The target was the immunity protein Imm1 from Asanoa.

Target sequence: MRLERDRWADGRGSRLSRTDPTADQIEAAVRALDQRCHTEVVLTGHDGQYLAVEGGAGEYLVHLGSDEHDDVIALRTPSAPPGEVDVVAAGQVRRVDRRAVVDLATALRAVRAFAVDGRPDSTLYWGSG

Starting minibinder sequence: MHEEGSRVWTQKEFKEMIKFLYEKGVKTKNGITINFEFKGKKYSLSATFIRIFFRYYLKELAEQ

Here is the predicted structure of the unmutated complex.
């Protein structure tokens, strides 16, 4: 499994990567998301499936996709109020539906499930991305 | 195991690079790492990373 994340300083970004990350390293990378210096974490499995966690500071976007096709599924919060919110993802401000945003605990559940077997946590609410 | 990225870019440089890769038809399937040259510099990015940014690039185009 590969872990990748961004780092931003003084208007410049770079990418960090680790092969065979521990569960603690994965969780620490997600917890370090702050919508400023770190805005994206990507886990890639051996079969080309990936989980991306973006944002930080209490507001996260999560999607799962594959290198083999363009379809993605994304976490939703159906109970969120209507409207849009700005989330910094991949170093860029993105206006998204509030229902596309999840909290840290939910993002970590998705990450833990993916780290075990490369699959979406079936107890979470996934929609088309 | 690598801790830091090998190259630093601005948001503008990165967007131009993603557009360049997309227009060249860079395949993001079955590759772990994509090696390429852009504006005289050599880069190494994961196929997964490129694919995520292709998705964002296409969304930006659709919103124009």
């Amino acid at each position: 499994m590969r872990l990748e994340r961004d780092r931003w300083a003084d208007g410049r970004g770079s990418r960090l990567s680790r092969t065979d990350p521990t569960a603690d390293q994965i969780e620490a990378a997600v917890r370090a998301l702050d919508q400023r210096c770190h805005t994206e974490v990507v886990l890639t499995g051996h079969d080309g499936q990936y989980l991306a966690v973006e944002g930080g500071a209490g507001e996260y976007l999560v999607h799962l996709g594959s290198d083999e096709h363009d379809d993605v599924i994304a976490l939703r919060t159906p109970s969120a109020p209507p409207g849009e919110v700005d989330v910094v993802a991949a170093g860029q401000v993105r206006r998204v539906d509030r229902r596309a945003v999840v909290d840290l605990a939910t993002a970590l559940r998705a990450v833990r499930a993916f780290a075990v077997d490369g699959r979406p946590d079936s107890t979470l609410y996934w929609g088309s991305g | 195991m690598h801790e830091e990225g090998s190259r630093v870019w601005t948001q503008k440089e990165f967007k131009e690079m993603i557009k360049f890769l997309y227009e060249k038809g860079v395949k993001t399937k079955n590759g772990i790492t994509i090696n390429f040259e852009f504006k005289g510099k050599k880069y190494s990015l994961s196929a997964t990373f490129i694919r995520i940014f292709f998705r964002y690039y296409l969304k930006e185009l659709a919103e124009q």

All structures and substitution effects described here were predicted by computation, and none was measured experimentally.

## Trial 1: M1N

The substitution M1N, in the binder's N-terminal loop, was predicted to stabilize the complex greatly. Methionine had simply rested against target R18. Asparagine kept that contact, hydrogen-bonded to R18 through its side chain and backbone, and also bonded to the backbone of target D20. Elsewhere, binder W9 gained contacts with target G13 and R15, while binder E3 lost its salt bridge to R18. A short amide, able to donate and accept hydrogen bonds, probably suited this polar site better than methionine. The variant became the parent sequence, the basis for the next comparison.

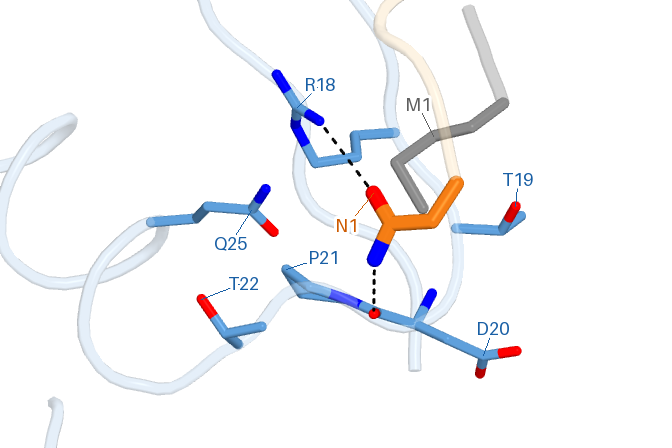
M1N near target R18, T19 and D20, with the old side chain in gray, the new one in orange and target residues in blue. The close-ups each come from a single predicted structure, whose polar contacts are dashed; the text counts only contacts that most of the models share.

## Trial 2: G5E

Further along the same loop, G5E was predicted to stabilize the complex. Glycine, lacking a side chain, had only grazed target R15 and L16. Glutamate lay against target S14 and L16, hydrogen-bonded to S14 and formed a salt bridge with target R7. The gain plausibly came from covering strand surface that glycine had left open, although this trial could not separate shape from charge. G5E was carried forward.

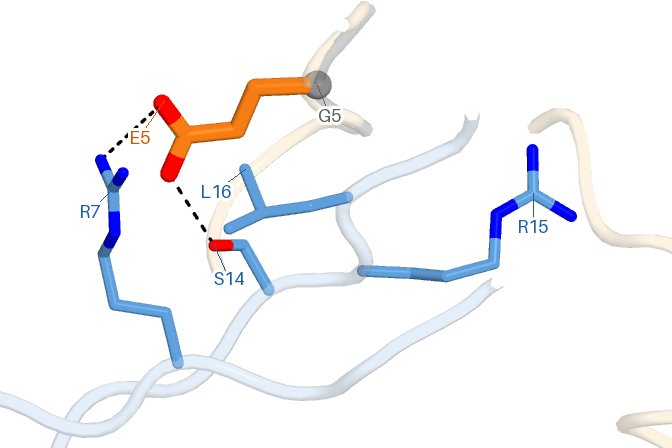
G5E beside target R7, S14, R15 and L16.

## Trial 3: I52L

I52L, in the binder's second helix, was predicted to destabilize the complex. Isoleucine had sat against target V42 and Y50. Leucine touched both and reached target H63 as well, but binder R55 lost contact with target V72. Since the two isomers differ in where they branch, this hydrophobic patch appeared sensitive to side-chain shape. The parent sequence kept I52.

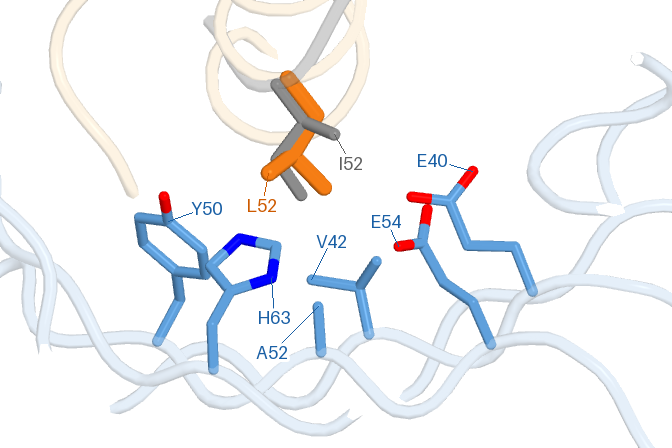
I52L among target V42, Y50, A52 and H63.

## Trial 4: E5M

With E5M, the predicted stability of the complex was essentially unchanged. Methionine preserved the contacts with target S14 and L16 but gave up the hydrogen bond to S14 and the salt bridge to target R7. This suggested that a long, unbranched side chain could serve here without a charge, perhaps because nonpolar contact made up the difference. E5 was retained.

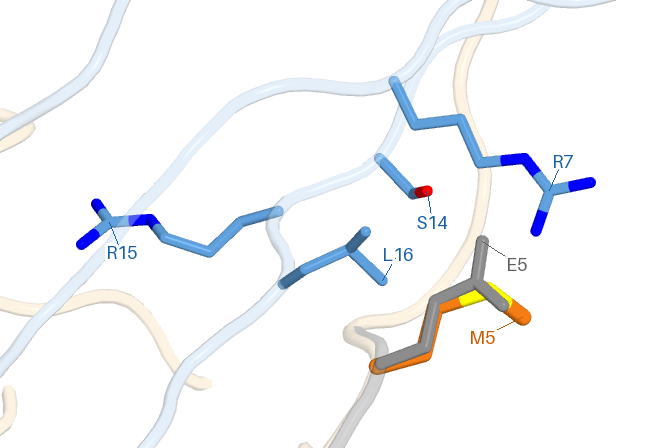
E5M with target R7, S14, R15 and L16.

## Trial 5: I52R/Y56K

The paired second-helix substitutions I52R/Y56K were predicted to destabilize the complex. Arginine formed salt bridges with target E40 and E54 and stayed against Y50, but lost isoleucine's contact with V42. Binder Y56 had hydrogen-bonded to target E54 and lain against E54, A90 and R94, whereas lysine scarcely reached the surface. Binder W9 and R55 also lost contacts.

The new charge pairs apparently did not repay the loss of close hydrophobic and aromatic contact, though the cost could not be assigned to either substitution alone. Neither was kept.

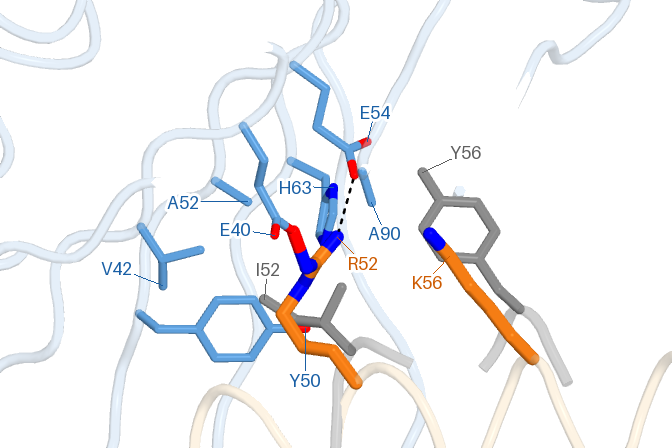
I52R/Y56K near target E40, V42, Y50, E54 and A90.

## Trial 6: E5L

E5L, in the N-terminal loop, was predicted to destabilize the complex. Leucine touched only target L16, losing glutamate's interactions with R7 and S14. Loss of charge alone was an unlikely explanation, because methionine had been tolerated. Glutamate and methionine both reached S14, while glycine and the shorter, branched leucine did not, so spanning S14 and L16 seemed to be what mattered. Glutamate stayed in the parent sequence.

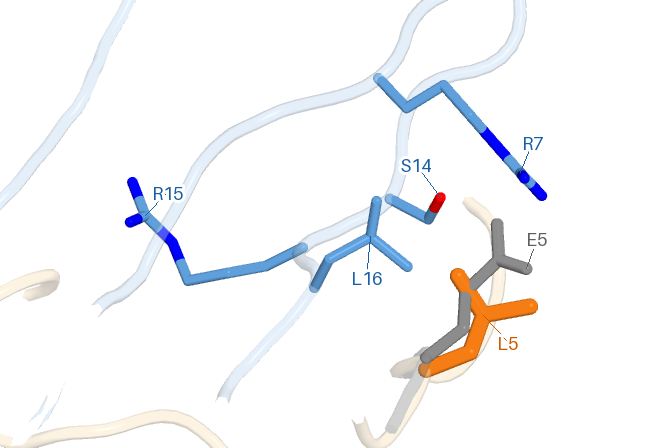
E5L alongside target R7, S14, R15 and L16.

## Trial 7: G31Y

The loop substitution G31Y was predicted neither to stabilize nor to destabilize the complex. Glycine had lain at the edge of contact with target R2 and T44, and tyrosine found no lasting partner. Nearby, binder K29 gained a salt bridge to target E68, while binder N30 lost its contacts with target G48 and a hydrogen bond to D67. These shifts may have offset each other. G31Y was not carried forward.

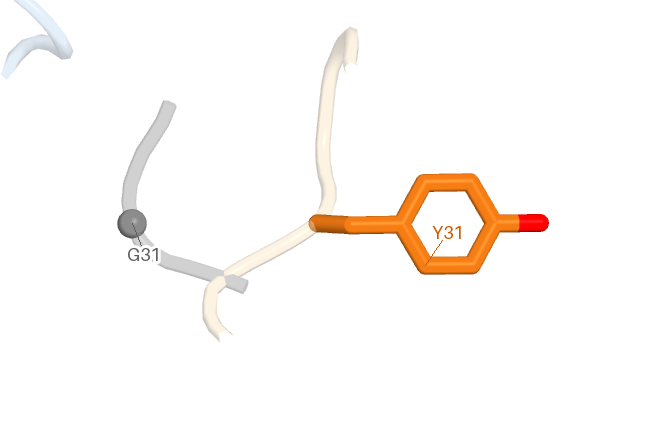
G31Y in the binder, with no target residue close enough to be drawn.

## Trial 8: T48W

In the second helix, T48W was predicted to destabilize the complex severely. Threonine had hydrogen-bonded to target T44 and fitted against Y50. Tryptophan spread over target T44, G48, Y50, S66 and D67 but lacked that bond. Binder N30 also lost its hold on target G48, and binder W9 lost a hydrogen bond to target G13. The bulky indole probably crowded a site suited to a small polar group, despite touching more of the target. T48 was retained.

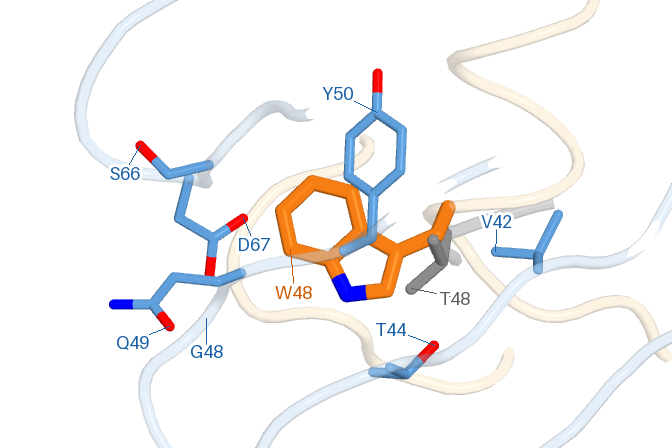
T48W among target T44, G48, Y50, S66 and D67.

## Trial 9: V8E/F53Q

Together, V8E/F53Q were predicted to stabilize the complex. In the N-terminal loop, glutamate lay against target R12 much as valine had. In the second helix, phenylalanine's contact with target A90 gave way to a glutamine that only brushed E40, A90 and R94. Binder Q11 gained a hydrogen bond to target Q92, binder F14 came against that same residue, and binder Y56 lost contact with A90.

Contacts at the substituted positions did not explain the gain, which may have reflected better seating of the first helix. Both substitutions entered the parent sequence.

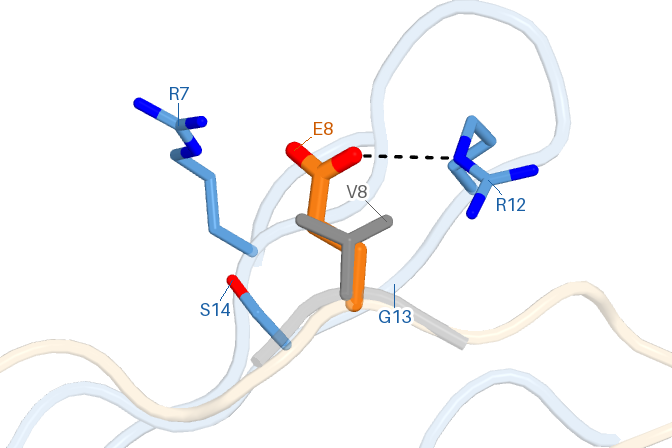
V8E near target R7, R12, G13 and S14.

## Trial 10: F14Q/I32E

The combination F14Q/I32E was predicted to stabilize the complex. In the first helix, phenylalanine had leaned on target Q92, whereas glutamine hydrogen-bonded to the backbone of target A90. Binder loop position 32 had no persistent target contact before or after. Binder Q11 engaged Q92 more closely and binder E8 reached target G13, while binder W9 lost some contact with target W8 and G13.

An amide may have suited the exposed backbone of the target loop, but an indirect contribution from I32E could not be excluded. The pair was carried forward.

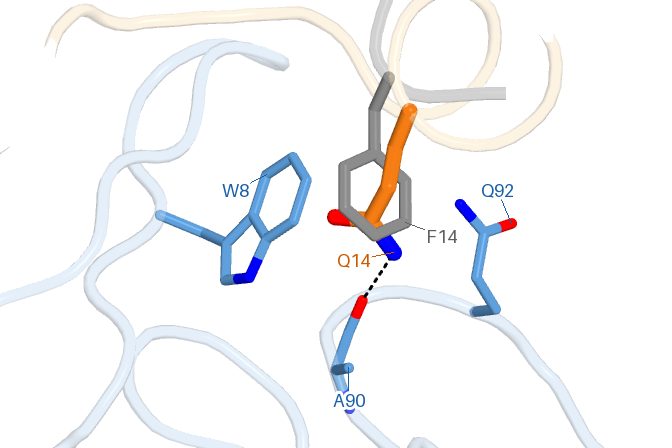
F14Q beside target W8, A90 and Q92.

## Trial 11: K15R/N30G

K15R/N30G left the predicted stability about where it had been. In the first helix, arginine kept lysine's contact with target Q92 and added a hydrogen bond. At binder loop position 30, glycine preserved the backbone hydrogen bond to target D67 but lost asparagine's other interactions with D67 and G48. Binder R51 also rearranged its contacts around target S66 and D67. A gain and a loss may have cancelled, or both effects may have been small. The parent sequence was unchanged.

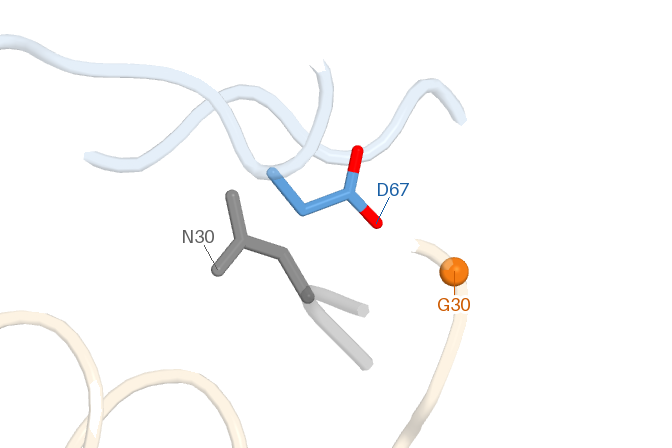
N30G next to target D67.

## Trial 12: E3D

Shortening an N-terminal side chain with E3D had no appreciable effect on predicted stability. Glutamate had formed a salt bridge with target R5 and touched L16. Aspartate paired with both R5 and R18 of the target but left L16, and binder N1 lost its hydrogen bond to the target D20 backbone. This arginine-rich surface seemed to accommodate either acid. E3 was kept.

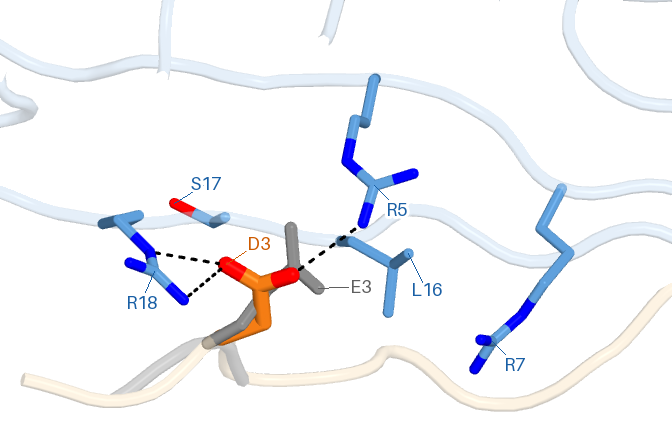
E3D near target R5, L16 and R18.

## Trial 13: E8S

After the substitution E8S, the complex was predicted to be about as stable as before. In the parent sequence, glutamate now formed a salt bridge with target R12 and lay along R12 and G13. Serine instead hydrogen-bonded to R12 through its hydroxyl and backbone, and binder E13 took up a salt bridge to that arginine. The exchange of partners may have compensated for the missing charge. E8S was not adopted.

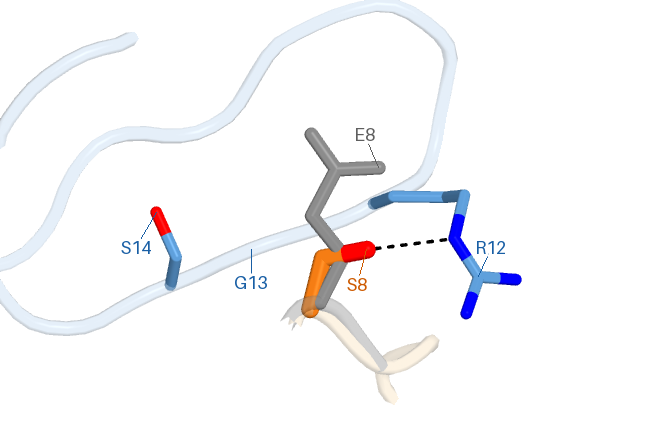
E8S beside target R12, G13 and S14.

## Trial 14: E4S/R55K

For E4S/R55K, little change in stability was predicted. Binder position 4 joined target S17 through a hydrogen bond between backbones, which serine made just as glutamate had. In the second helix, lysine maintained arginine's contact with target V72 but lost its hydrogen bond to the backbone of target G129. The surviving interactions needed only a main chain and an aliphatic stretch, which probably explained the tolerance. Neither substitution was carried forward.

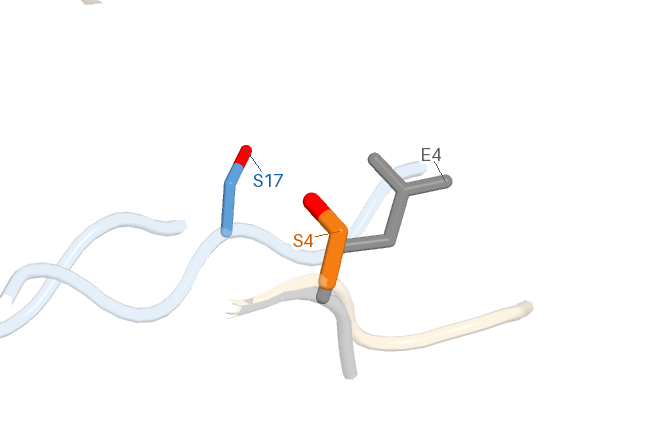
E4S next to target S17.

## Trial 15: E8V

E8V restored the starting residue and was predicted to leave stability much the same. Valine stayed against target R12, without glutamate's salt bridge or its contact with target G13. Acidic, small polar and hydrophobic residues had thus performed alike at binder position 8. By inference, F53Q was the likelier source of the gain in trial 9, although the surrounding sequence had since changed. E8 remained in place.

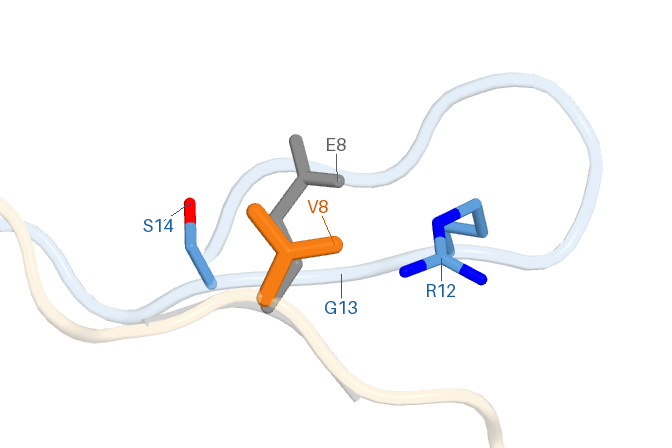
E8V with target R12, G13 and S14.

## Trial 16: E3Q

Replacing acid with amide in E3Q was predicted to be roughly neutral for the complex. Glutamine lost the salt bridge to target R5, kept the contact with L16 and hydrogen-bonded to R18. Binder N1 meanwhile traded a hydrogen bond to the target T19 backbone for one to target Q25. A negative charge at position 3 therefore appeared dispensable when another polar interaction was available. The parent sequence kept glutamate.

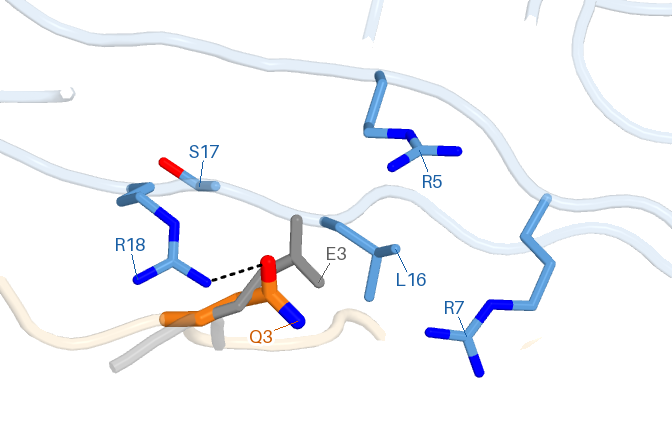
E3Q among target R5, L16 and R18.

## Trial 17: R55M

R55M, in the second helix, made no clear difference to predicted stability. Methionine lost arginine's hydrogen bond to the target G129 backbone, but remained against V72 and also touched H63. Together with the lysine variant, this suggested that a long side chain reaching target V72 was sufficient, whether charged or not. The substitution was not adopted.

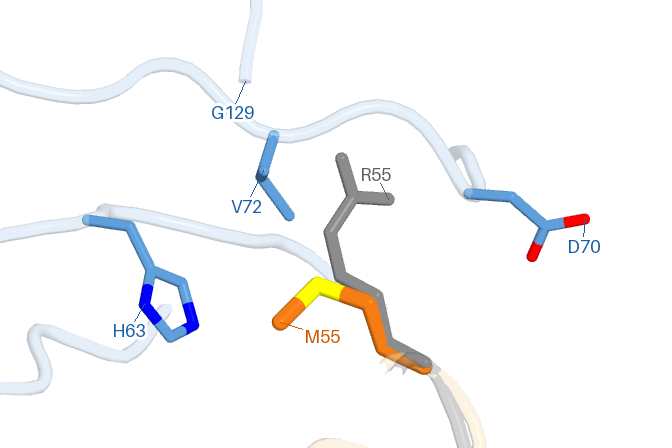
R55M near target H63, D70, V72 and G129.

## What the predictions favored

The best design carried M1N/G5E/V8E/F14Q/I32E/F53Q and was predicted to form a far more stable complex than the starting sequence, with a confidently modelled interface.

Final sequence: NHEEESREWTQKEQKEMIKFLYEKGVKTKNGETINFEFKGKKYSLSATFIRIQFRYYLKELAEQ

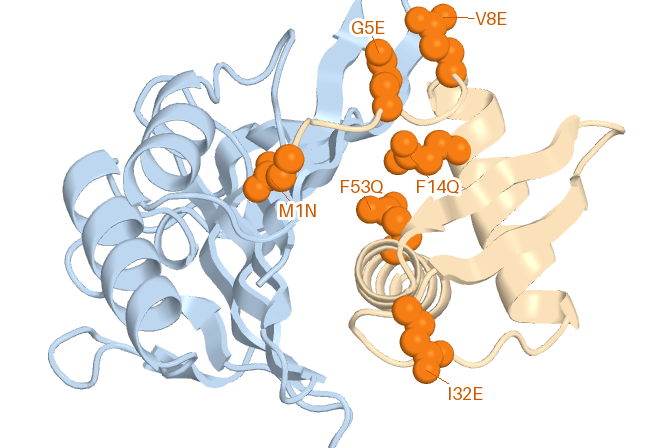
The whole final complex, with the target in pale blue, the binder in pale orange and side chains that differ from the start as orange spheres.

Along the target segment from G13 to D20, the predictions favored an extended binder loop held by backbone hydrogen bonds from positions 4, 6 and 9. Asparagine at position 1, bonding around target R18, gave the largest predicted gain. Position 5 was best served by a long, unbranched residue, glutamate or methionine, spanning target S14 and L16.

In the binder's second helix, the models favored a small hydrogen-bonding threonine at position 48 against target T44, and isoleucine at 52 against target V42 and Y50. Binder Y56 met target E54 and R94, and binder R51 paired with target D67 and D70, although neither was varied alone. Near target A90 to Q92, binder Q11 supplied hydrogen bonds, and designs with glutamine in place of phenylalanine at 14 and 53 were preferred, on the evidence of paired substitutions. Binder positions 3, 4, 8 and 55 tolerated the alternatives tried.

The predictions argued against leucine at binder position 5 or 52, a bulky ring at 48, and replacing I52 and Y56 together with charged residues. They favored side chains that fitted the local shape of Imm1 over those that merely added bulk or salt bridges.